# Substitutions in a minibinder against a DNA ligase BRCT domain

Our target was the BRCT domain of DNA ligase from Rubrobacter xylanophilus.

Target sequence: PEEGPLSGRRLVITGTLSRPRSEISDLIEGAGGTVTSSVSRNTDYLVAGENPGSKLERARELGVPVLDEEGLRRLLSGEERPG

Starting minibinder: MSRELLERLARRGYAIFKRMTKRAGITDADADDMELLAKQDREVRRFVRELKRILSVYERDAVYQRMYELQLAEEAAQ

Co-folded model of the target and the binder:
């Protein structure tokens, strides 16, 4: 994995975002993160767009923090860890 | 891309997605993750390659979003 603000972080994307999902995935991986297709206890963040479906339910059950697109942008910029 | 083509591709893609989830025993995948899922399934990979030959990234995203809508509707109806 690459160096960056998301180095070592595992993220899952769900729902409809403002950009194609593949572009969001590329941004995350370029920042050092890993994108996976399922939420697990090892998932650091769920990035949820509109209509997030069953992944949101799973994240809530496992206590995985949920970000919107703005939260993701803040992480990508290296500013802070969202709550 | 015409609505008719979008719907045909989305329904075909969704069938492929469902076969993949059954093969892999996956219960919580989203249908609009097709390009990520292509890394682990040959049938999904073939479909994604076909779309890449004829569609822009935005058009592919529209197909995947329609697939996700089909998934949510099916899950709500179960």
């Amino acid at each position: 994995p690459e160096e960056g603000p998301l180095s070592g972080r595992r993220l899952v994307i769900t729902g409809t975002l403002s950009r194609p999902r593949s572009e969001i995935s590329d941004l995350i991986e370029g920042a050092g993160g890993t994108v996976t297709s399922s939420v697990s206890r090892n998932t650091d963040y769920l990035v949820a767009g509109e209509n997030p479906g069953s992944k949101l339910e799973r994240a809530r059950e496992l206590g995985v923090p949920v970000l919107d697109e703005e939260g993701l942008r803040r992480l990508l910029s290296g500013e802070e860890r969202p709550g | 891309m015409s609505r008719e083509l979008l719907e045909r591709l989305a329904r075909r893609g969704y069938a492929i997605f469902k076969r993949m989830t059954k093969r892999a025993g996956i219960t919580d995948a989203d249908a609009d993750d097709m390009e990520l899922l292509a890394k682990q399934d040959r049938e999904v990979r073939r479909f994604v390659r076909e779309l890449k030959r004829i569609l822009s990234v935005y058009e592919r995203d529209a197909v995947y979003q329609r697939m996700y809508e089909l998934q949510l509707a099916e899950e709500a109806a179960q």

Every structure and binding effect here was computed, and none was measured.

## 1. D28H

The first mutant put histidine in place of D28, a binder loop residue that lay against the target's S38 and hydrogen-bonded to it.

The modelled interface deteriorated sharply, and the starting design remained our template. No reliable binding pose emerged, so I could only infer that a bulkier, largely neutral ring was a poor stand-in for the carboxylate.

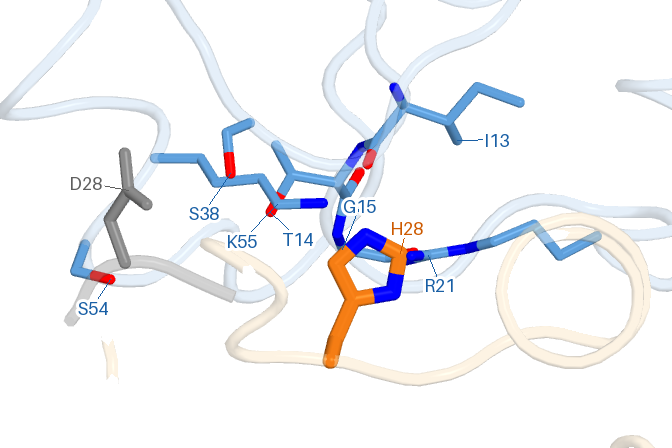
D28H laid onto the template's pose, with the old side chain gray, the new one orange, and target residues including S38 and K55 blue. In every panel, a dashed line is a polar contact in that particular model; the text counts only contacts that most of the models share.

## 2. D30I

In the same loop, D30 became isoleucine. The aspartate had made a hydrogen bond to the target's T14 and a salt bridge with its K55.

This mutant was predicted to bind far worse and was set aside. Its placement was uncertain, but a hydrocarbon side chain could have supplied neither polar interaction, which probably accounted for the loss.

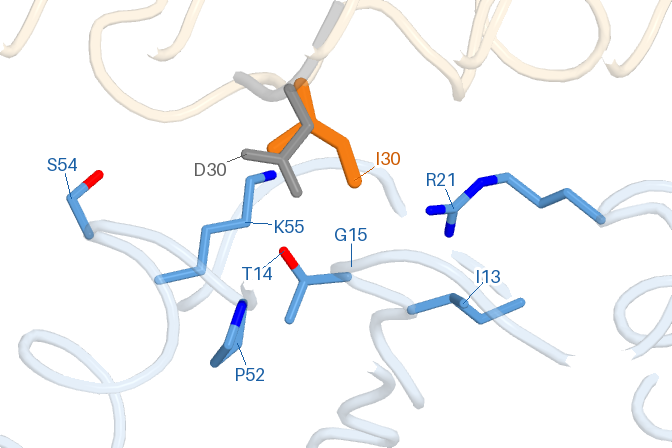
D30I near target residues T14, R21 and K55.

## 3. V57M and Q65Y

Two substitutions came together in the binder's helix 4. V57, which rested on the target's P20, became methionine, while Q65, which touched and hydrogen-bonded to the target's T16, became tyrosine.

The pair came out behind in the prediction, and the template stood. There was no trustworthy pose to inspect. Both side chains had grown, so crowding was plausible, but I could not assign it to either.

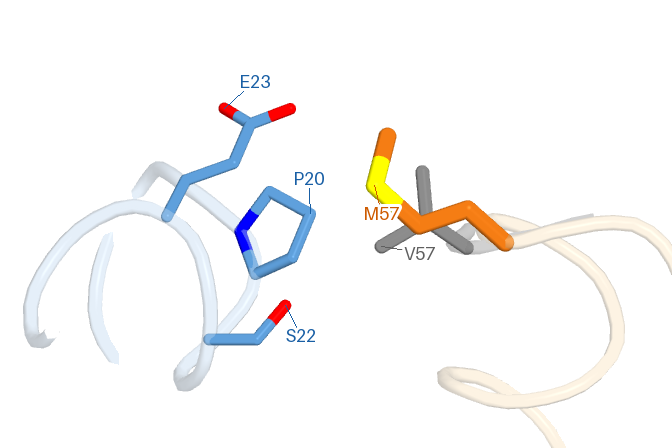
V57M beside the target's P20, S22 and E23.

## 4. D33E

In helix 2, the binder's D33 was lengthened to glutamate. It had leaned on the target's R21 and formed salt bridges with both that arginine and the target's K55.

The substitution was predicted to be strongly deleterious and was dropped. The mutant could not be placed with confidence. Since the charge was unchanged, the likely problem was geometry: one extra methylene may have pushed the carboxylate out of register with its partners.

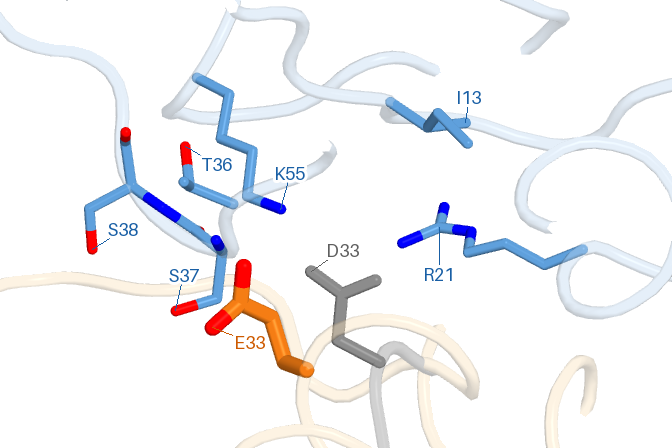
D33E overlaid on the template's pose, with target residues R21, S37 and K55.

## 5. D33S and Y68I

Here the same salt-bridging D33 became serine, and Y68 in helix 4 became isoleucine. The tyrosine had covered the target's G15 and hydrogen-bonded to the target backbone at N51 and G53.

Together they were predicted to impair binding severely, and neither was kept. No dependable complex emerged. Serine lacked the charge, and isoleucine lacked tyrosine's reach and hydroxyl, so either could have been responsible.

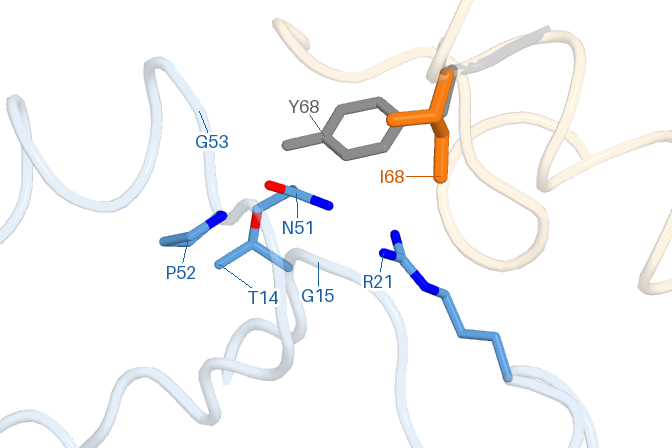
Y68I laid onto the template's pose near the target's G15, N51 and G53.

## 6. D28L

Back in the binder's loop, leucine replaced D28, the hydrogen-bonding partner of the target's S38.

The mutant came out far behind in the prediction and was discarded. It, too, lacked a credible pose. Leucine branched like aspartate but offered nothing polar, and together with the histidine result this suggested that filling the space was not enough.

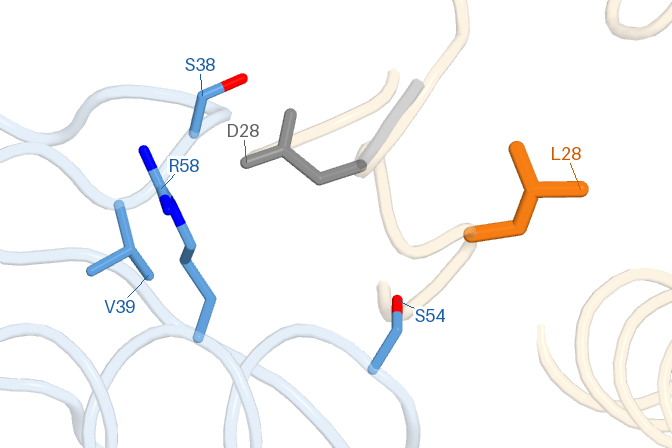
D28L superimposed on the template's pose, with target residues S38, V39 and R58.

## 7. D32Y

Next, D32 in helix 2 became tyrosine. The aspartate had formed a salt bridge with the target's R21.

The modelled interface improved greatly, and this mutant became the template. Y32 gave up the salt bridge and lay against both T16 and R21 of the target. The broad ring probably buried surface that aspartate could not cover, and an aromatic face was a chemically reasonable partner for arginine. With the binder's D30 and D33 nearby, another negative charge may have been dispensable.

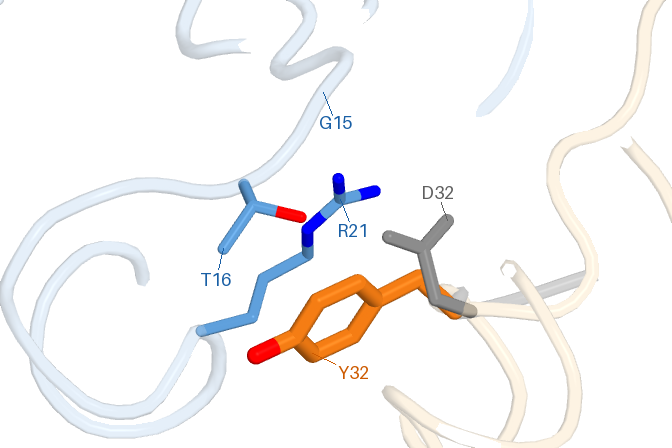
D32Y with the target's G15, T16 and R21.

## 8. A31P and K39R

Both substitutions lay in helix 2. A31, which had no persistent contact with the target, became proline, and K39, which formed a salt bridge with the target's E29, became arginine.

This mutant was predicted to bind better, and both substitutions entered the template. R39 kept the salt bridge, and P31 still made no lasting contact. Elsewhere, Y32 gained a hydrogen bond to the target's T16 as Q65 lost its own, D33 settled against the target's S37, and Y68 came away from the target's G15.

Proline may have stiffened the start of the helix, or arginine may have paired more favorably with the glutamate. Because they arrived together, I could credit neither alone.

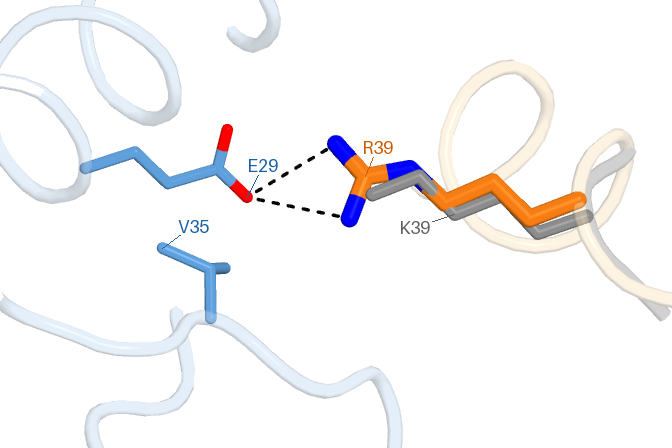
K39R near target residues E29 and V35.

## 9. D30E

The binder's loop residue D30 was now extended to glutamate. In the current template, it formed salt bridges with the target's R21 and K55.

The substitution was predicted to be beneficial and was carried forward. E30 kept the salt bridge with R21, while its contact with K55 became one of packing. It also touched and hydrogen-bonded to the target's T14 and made hydrogen bonds to the target backbone at G15 and G53. The extra length apparently let the carboxylate reach both target loops. The same exchange had thus given opposite results at binder positions 30 and 33.

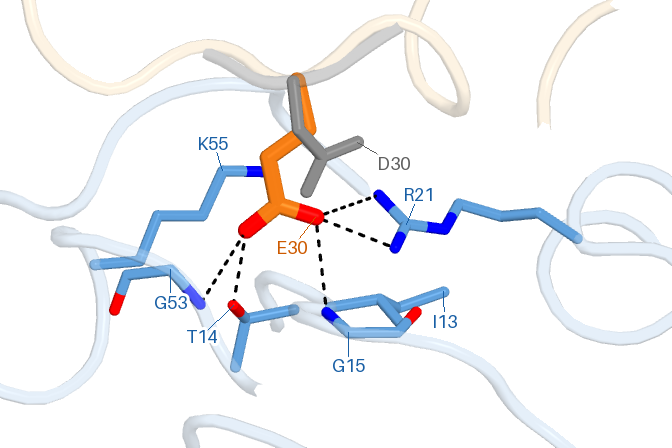
D30E among the target's T14, G15, R21, G53 and K55.

## 10. D33S and D61L

This mutant replaced D33 with serine and D61 with leucine. D33 had paired with the target's R21 and K55 and touched its S37. D61, in helix 4, had rested on the target's P20 and hydrogen-bonded to the backbone of its R21.

The modelled interface deteriorated badly, so the template was retained. No pose was reliable. Suspicion fell on D33S, given the earlier results at that position, but leucine could not have kept the backbone hydrogen bond either.

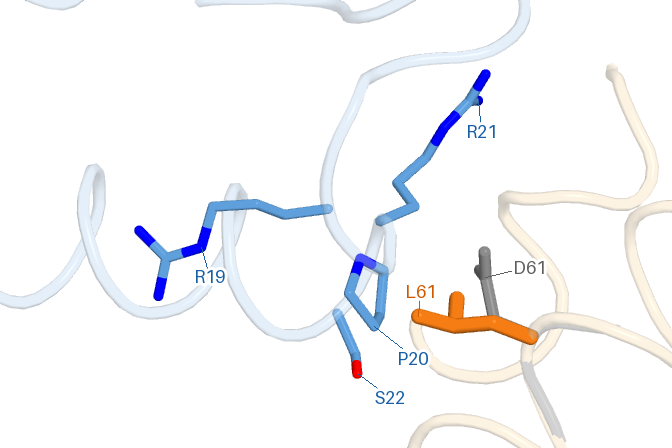
D61L laid onto the template's pose beside target residues R19, P20, R21 and S22.

## 11. T27D

Aspartate replaced T27, a binder loop residue that only grazed the target's S54.

The substitution was predicted to be neutral and was not adopted. D27 brushed S54 just as lightly, while Y68 regained contact with the target's G15. The position seemed too peripheral for the added charge to matter.

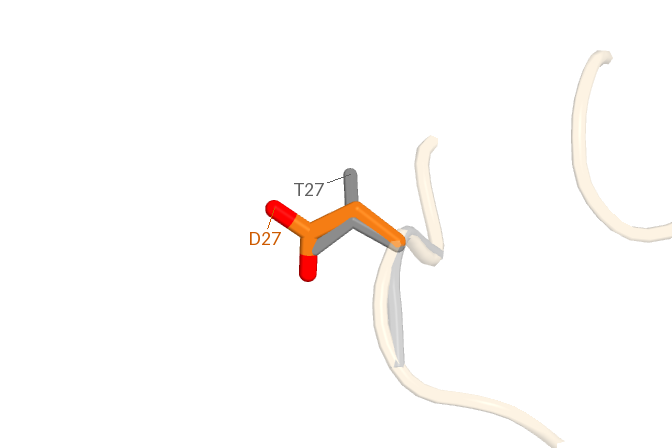
T27D, with no target residue near enough to be drawn.

## 12. D28E

Glutamate was then tried in place of the binder's D28. By now the aspartate touched the target's S38 and K55, with hydrogen bonds to that serine and to the backbone of the target's V39.

The mutant came out level in the prediction, and D28 stayed. E28 lost the hydrogen bond to S38, kept the other contacts and reached the target's R58, and Y68 again touched the target's G15. Set beside histidine and leucine, which had been tested in an earlier template, this suggested that the carboxylate mattered more than its exact reach.

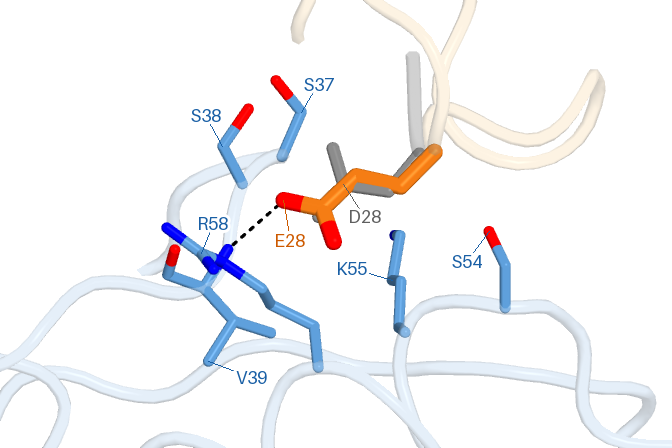
D28E with target residues S38, V39, K55 and R58.

## 13. Y58M

In helix 4, the binder's Y58, which sat against the target's P20, became methionine.

This mutant was predicted to bind about as well as the template, which kept its tyrosine. M58 covered the same proline, and Y68 touched the target's G15. Nonpolar contact was probably sufficient here, with no special need for a ring or hydroxyl.

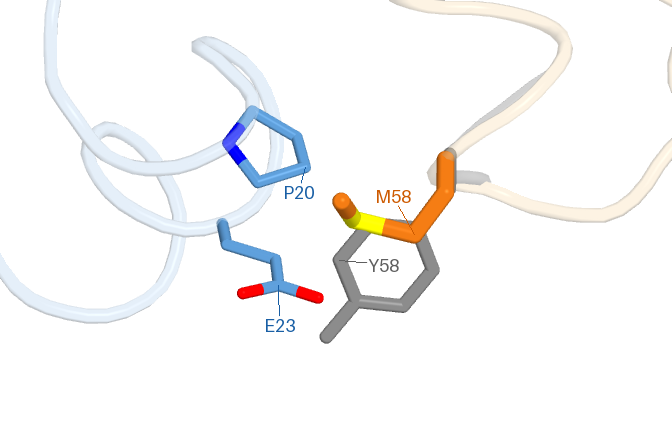
Y58M next to the target's P20 and E23.

## 14. D33N

Asparagine replaced the binder's D33, exchanging a carboxylate for an amide of nearly the same size. The aspartate had bridged the target's R21 and K55 while resting on its S37.

The substitution was predicted to impair binding greatly and was rejected. N33 still touched S37, but both salt bridges were gone. L36 also lost contact with the target's V35, and Y68 lost its hydrogen bond to the target's G53, though it gained contact with G15. With shape so nearly preserved, this was our clearest sign that position 33 needed its charge, just as glutamate had pointed to a need for short length.

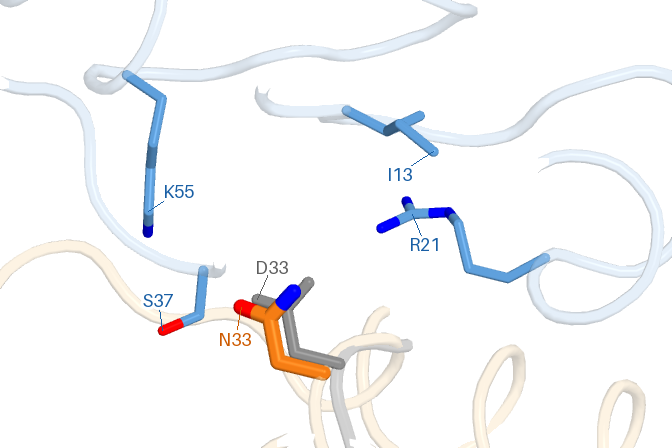
D33N among target residues I13, R21, S37 and K55.

## 15. R39K and Q40M

In helix 2, the binder's R39, salt-bridged to the target's E29, went back to lysine. Its neighbor Q40, which had no stable target contact, became methionine.

The pair was predicted to be neutral, leaving the template unchanged. Neither new residue held a steady contact. E30 and D33 lost their salt bridges to the target's R21, D28 lost its hydrogen bond to the target's V39, and Y68 gained contact with the target's G15. The contacts did not explain why those losses cost so little.

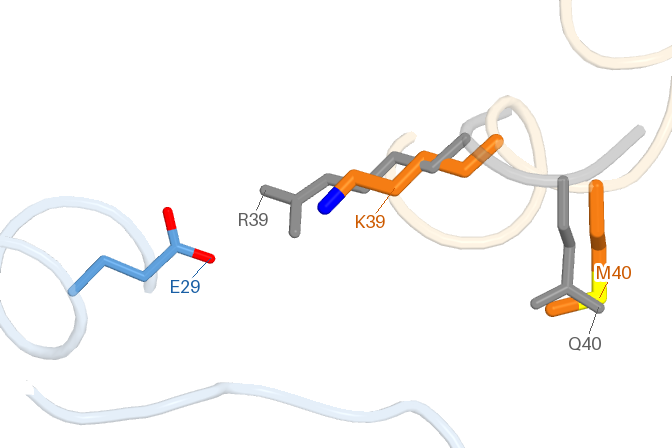
R39K and Q40M with the target's E29.

## 16. R39K and L70F

The binder's R39, partner of the target's E29, again became lysine, this time alongside phenylalanine in place of L70, a helix 4 residue without regular target contact.

The modelled interface neither improved nor deteriorated appreciably, and neither substitution was kept. K39 and F70 made no sustained contacts, while Y68 touched the target's G15. The salt bridge to E29 thus appeared dispensable. That hinted at a role for proline in mutant 8, although A31P was never tested alone.

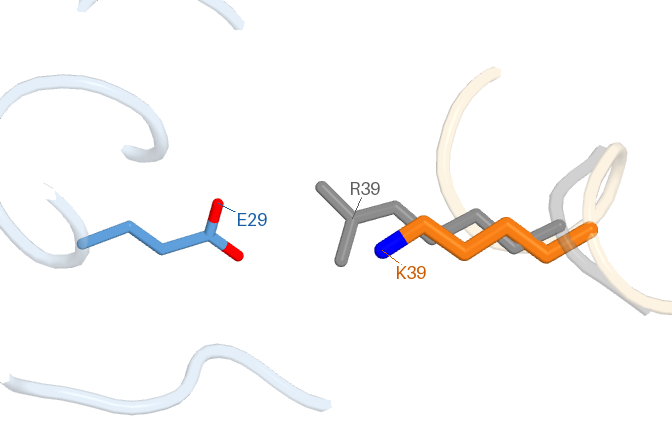
R39K near target residue E29.

## 17. D61E

Glutamate replaced the binder's D61, which lay on the target's P20 and hydrogen-bonded to the backbone of its R21.

Predicted binding was essentially unchanged, and the template kept aspartate. E61 made both of the same contacts, so this site apparently had room for an acid of either length.

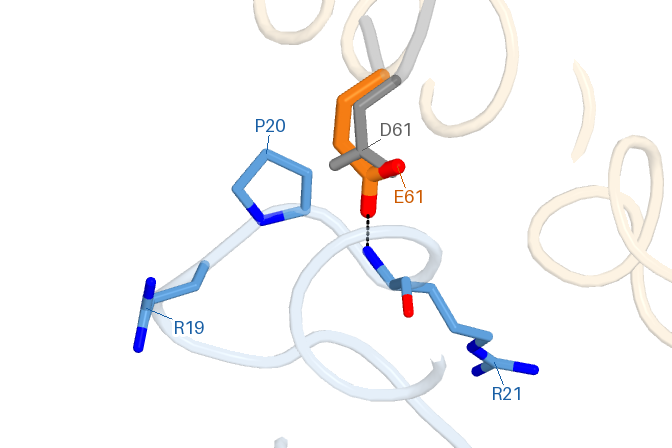
D61E beside the target's R19, P20 and R21.

## 18. T27D and Y32D

Two binder residues became aspartate. T27 had only skimmed the target's S54, whereas Y32 had lain across the target's G15, T16 and R21 and hydrogen-bonded to that threonine.

The mutant was predicted to bind worse, and the template stood. D27 formed a salt bridge with the target's R58, and D32 touched and paired with the target's R21. Q65 recovered its hydrogen bond to the target's T16, while D61 lost its own to the R21 backbone. Since T27D alone had been neutral, removal of the tyrosine was the likely cause, and the new salt bridges did not make up for it.

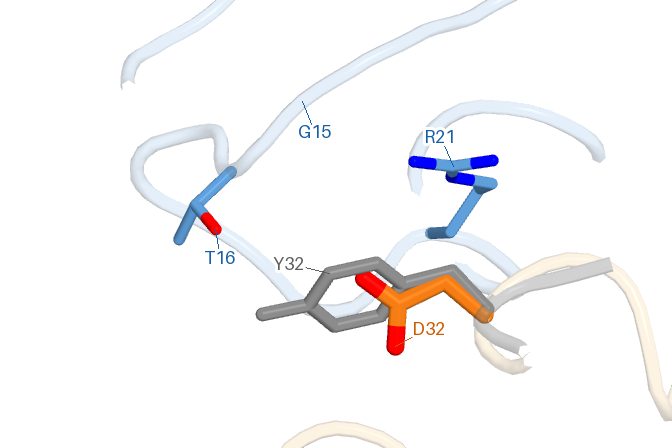
Y32D with target residues G15, T16 and R21.

## What the predictions favored

The best design overall was mutant 9, which carried D30E, A31P, D32Y and K39R. It was predicted to bind far better than the starting design, with a confidently modelled interface.

Final sequence: MSRELLERLARRGYAIFKRMTKRAGITDAEPYDMELLARQDREVRRFVRELKRILSVYERDAVYQRMYELQLAEEAAQ

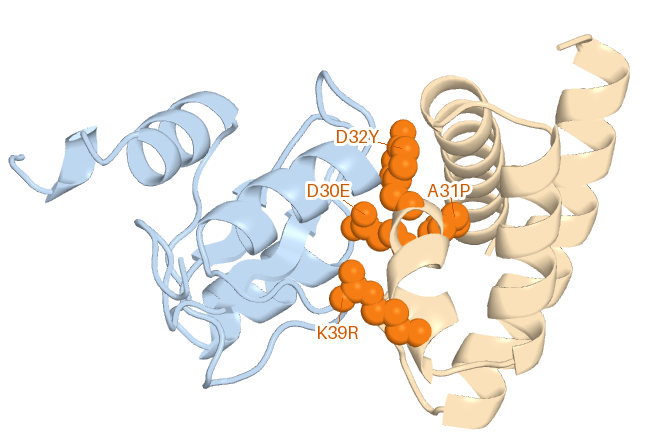
The whole final complex, with the target pale blue, the binder pale orange, and side chains that differ from the start as orange spheres.

Above all, the predictions favored an acidic cluster facing the target's R21, K55 and nearby loops. Binder position 33 called for aspartate, apparently for both charge and length. Position 30 did best with glutamate, which reached the target backbone, and position 28 accepted either acid. Beside them, position 32 favored tyrosine, spread over the target's G15, T16 and R21.

The evidence around that center was thinner. The binder's V57 and Y58 covered the target's P20, with methionine serving equally at 58, and either acid at 61 held the backbone of the target's R21. L36 lay along the target's V35, T36 and S37, and Y68 hydrogen-bonded to the target backbone at N51 and G53, but L36 was never substituted and Y68 never alone. Proline at binder position 31 may have helped indirectly, while positions 27, 39, 40 and 70 tolerated what was tried.

The substitutions to avoid, by these predictions, were those that removed the charge at binder positions 28, 30 or 33, lengthened the acid at 33, or traded the ring at 32 for another aspartate.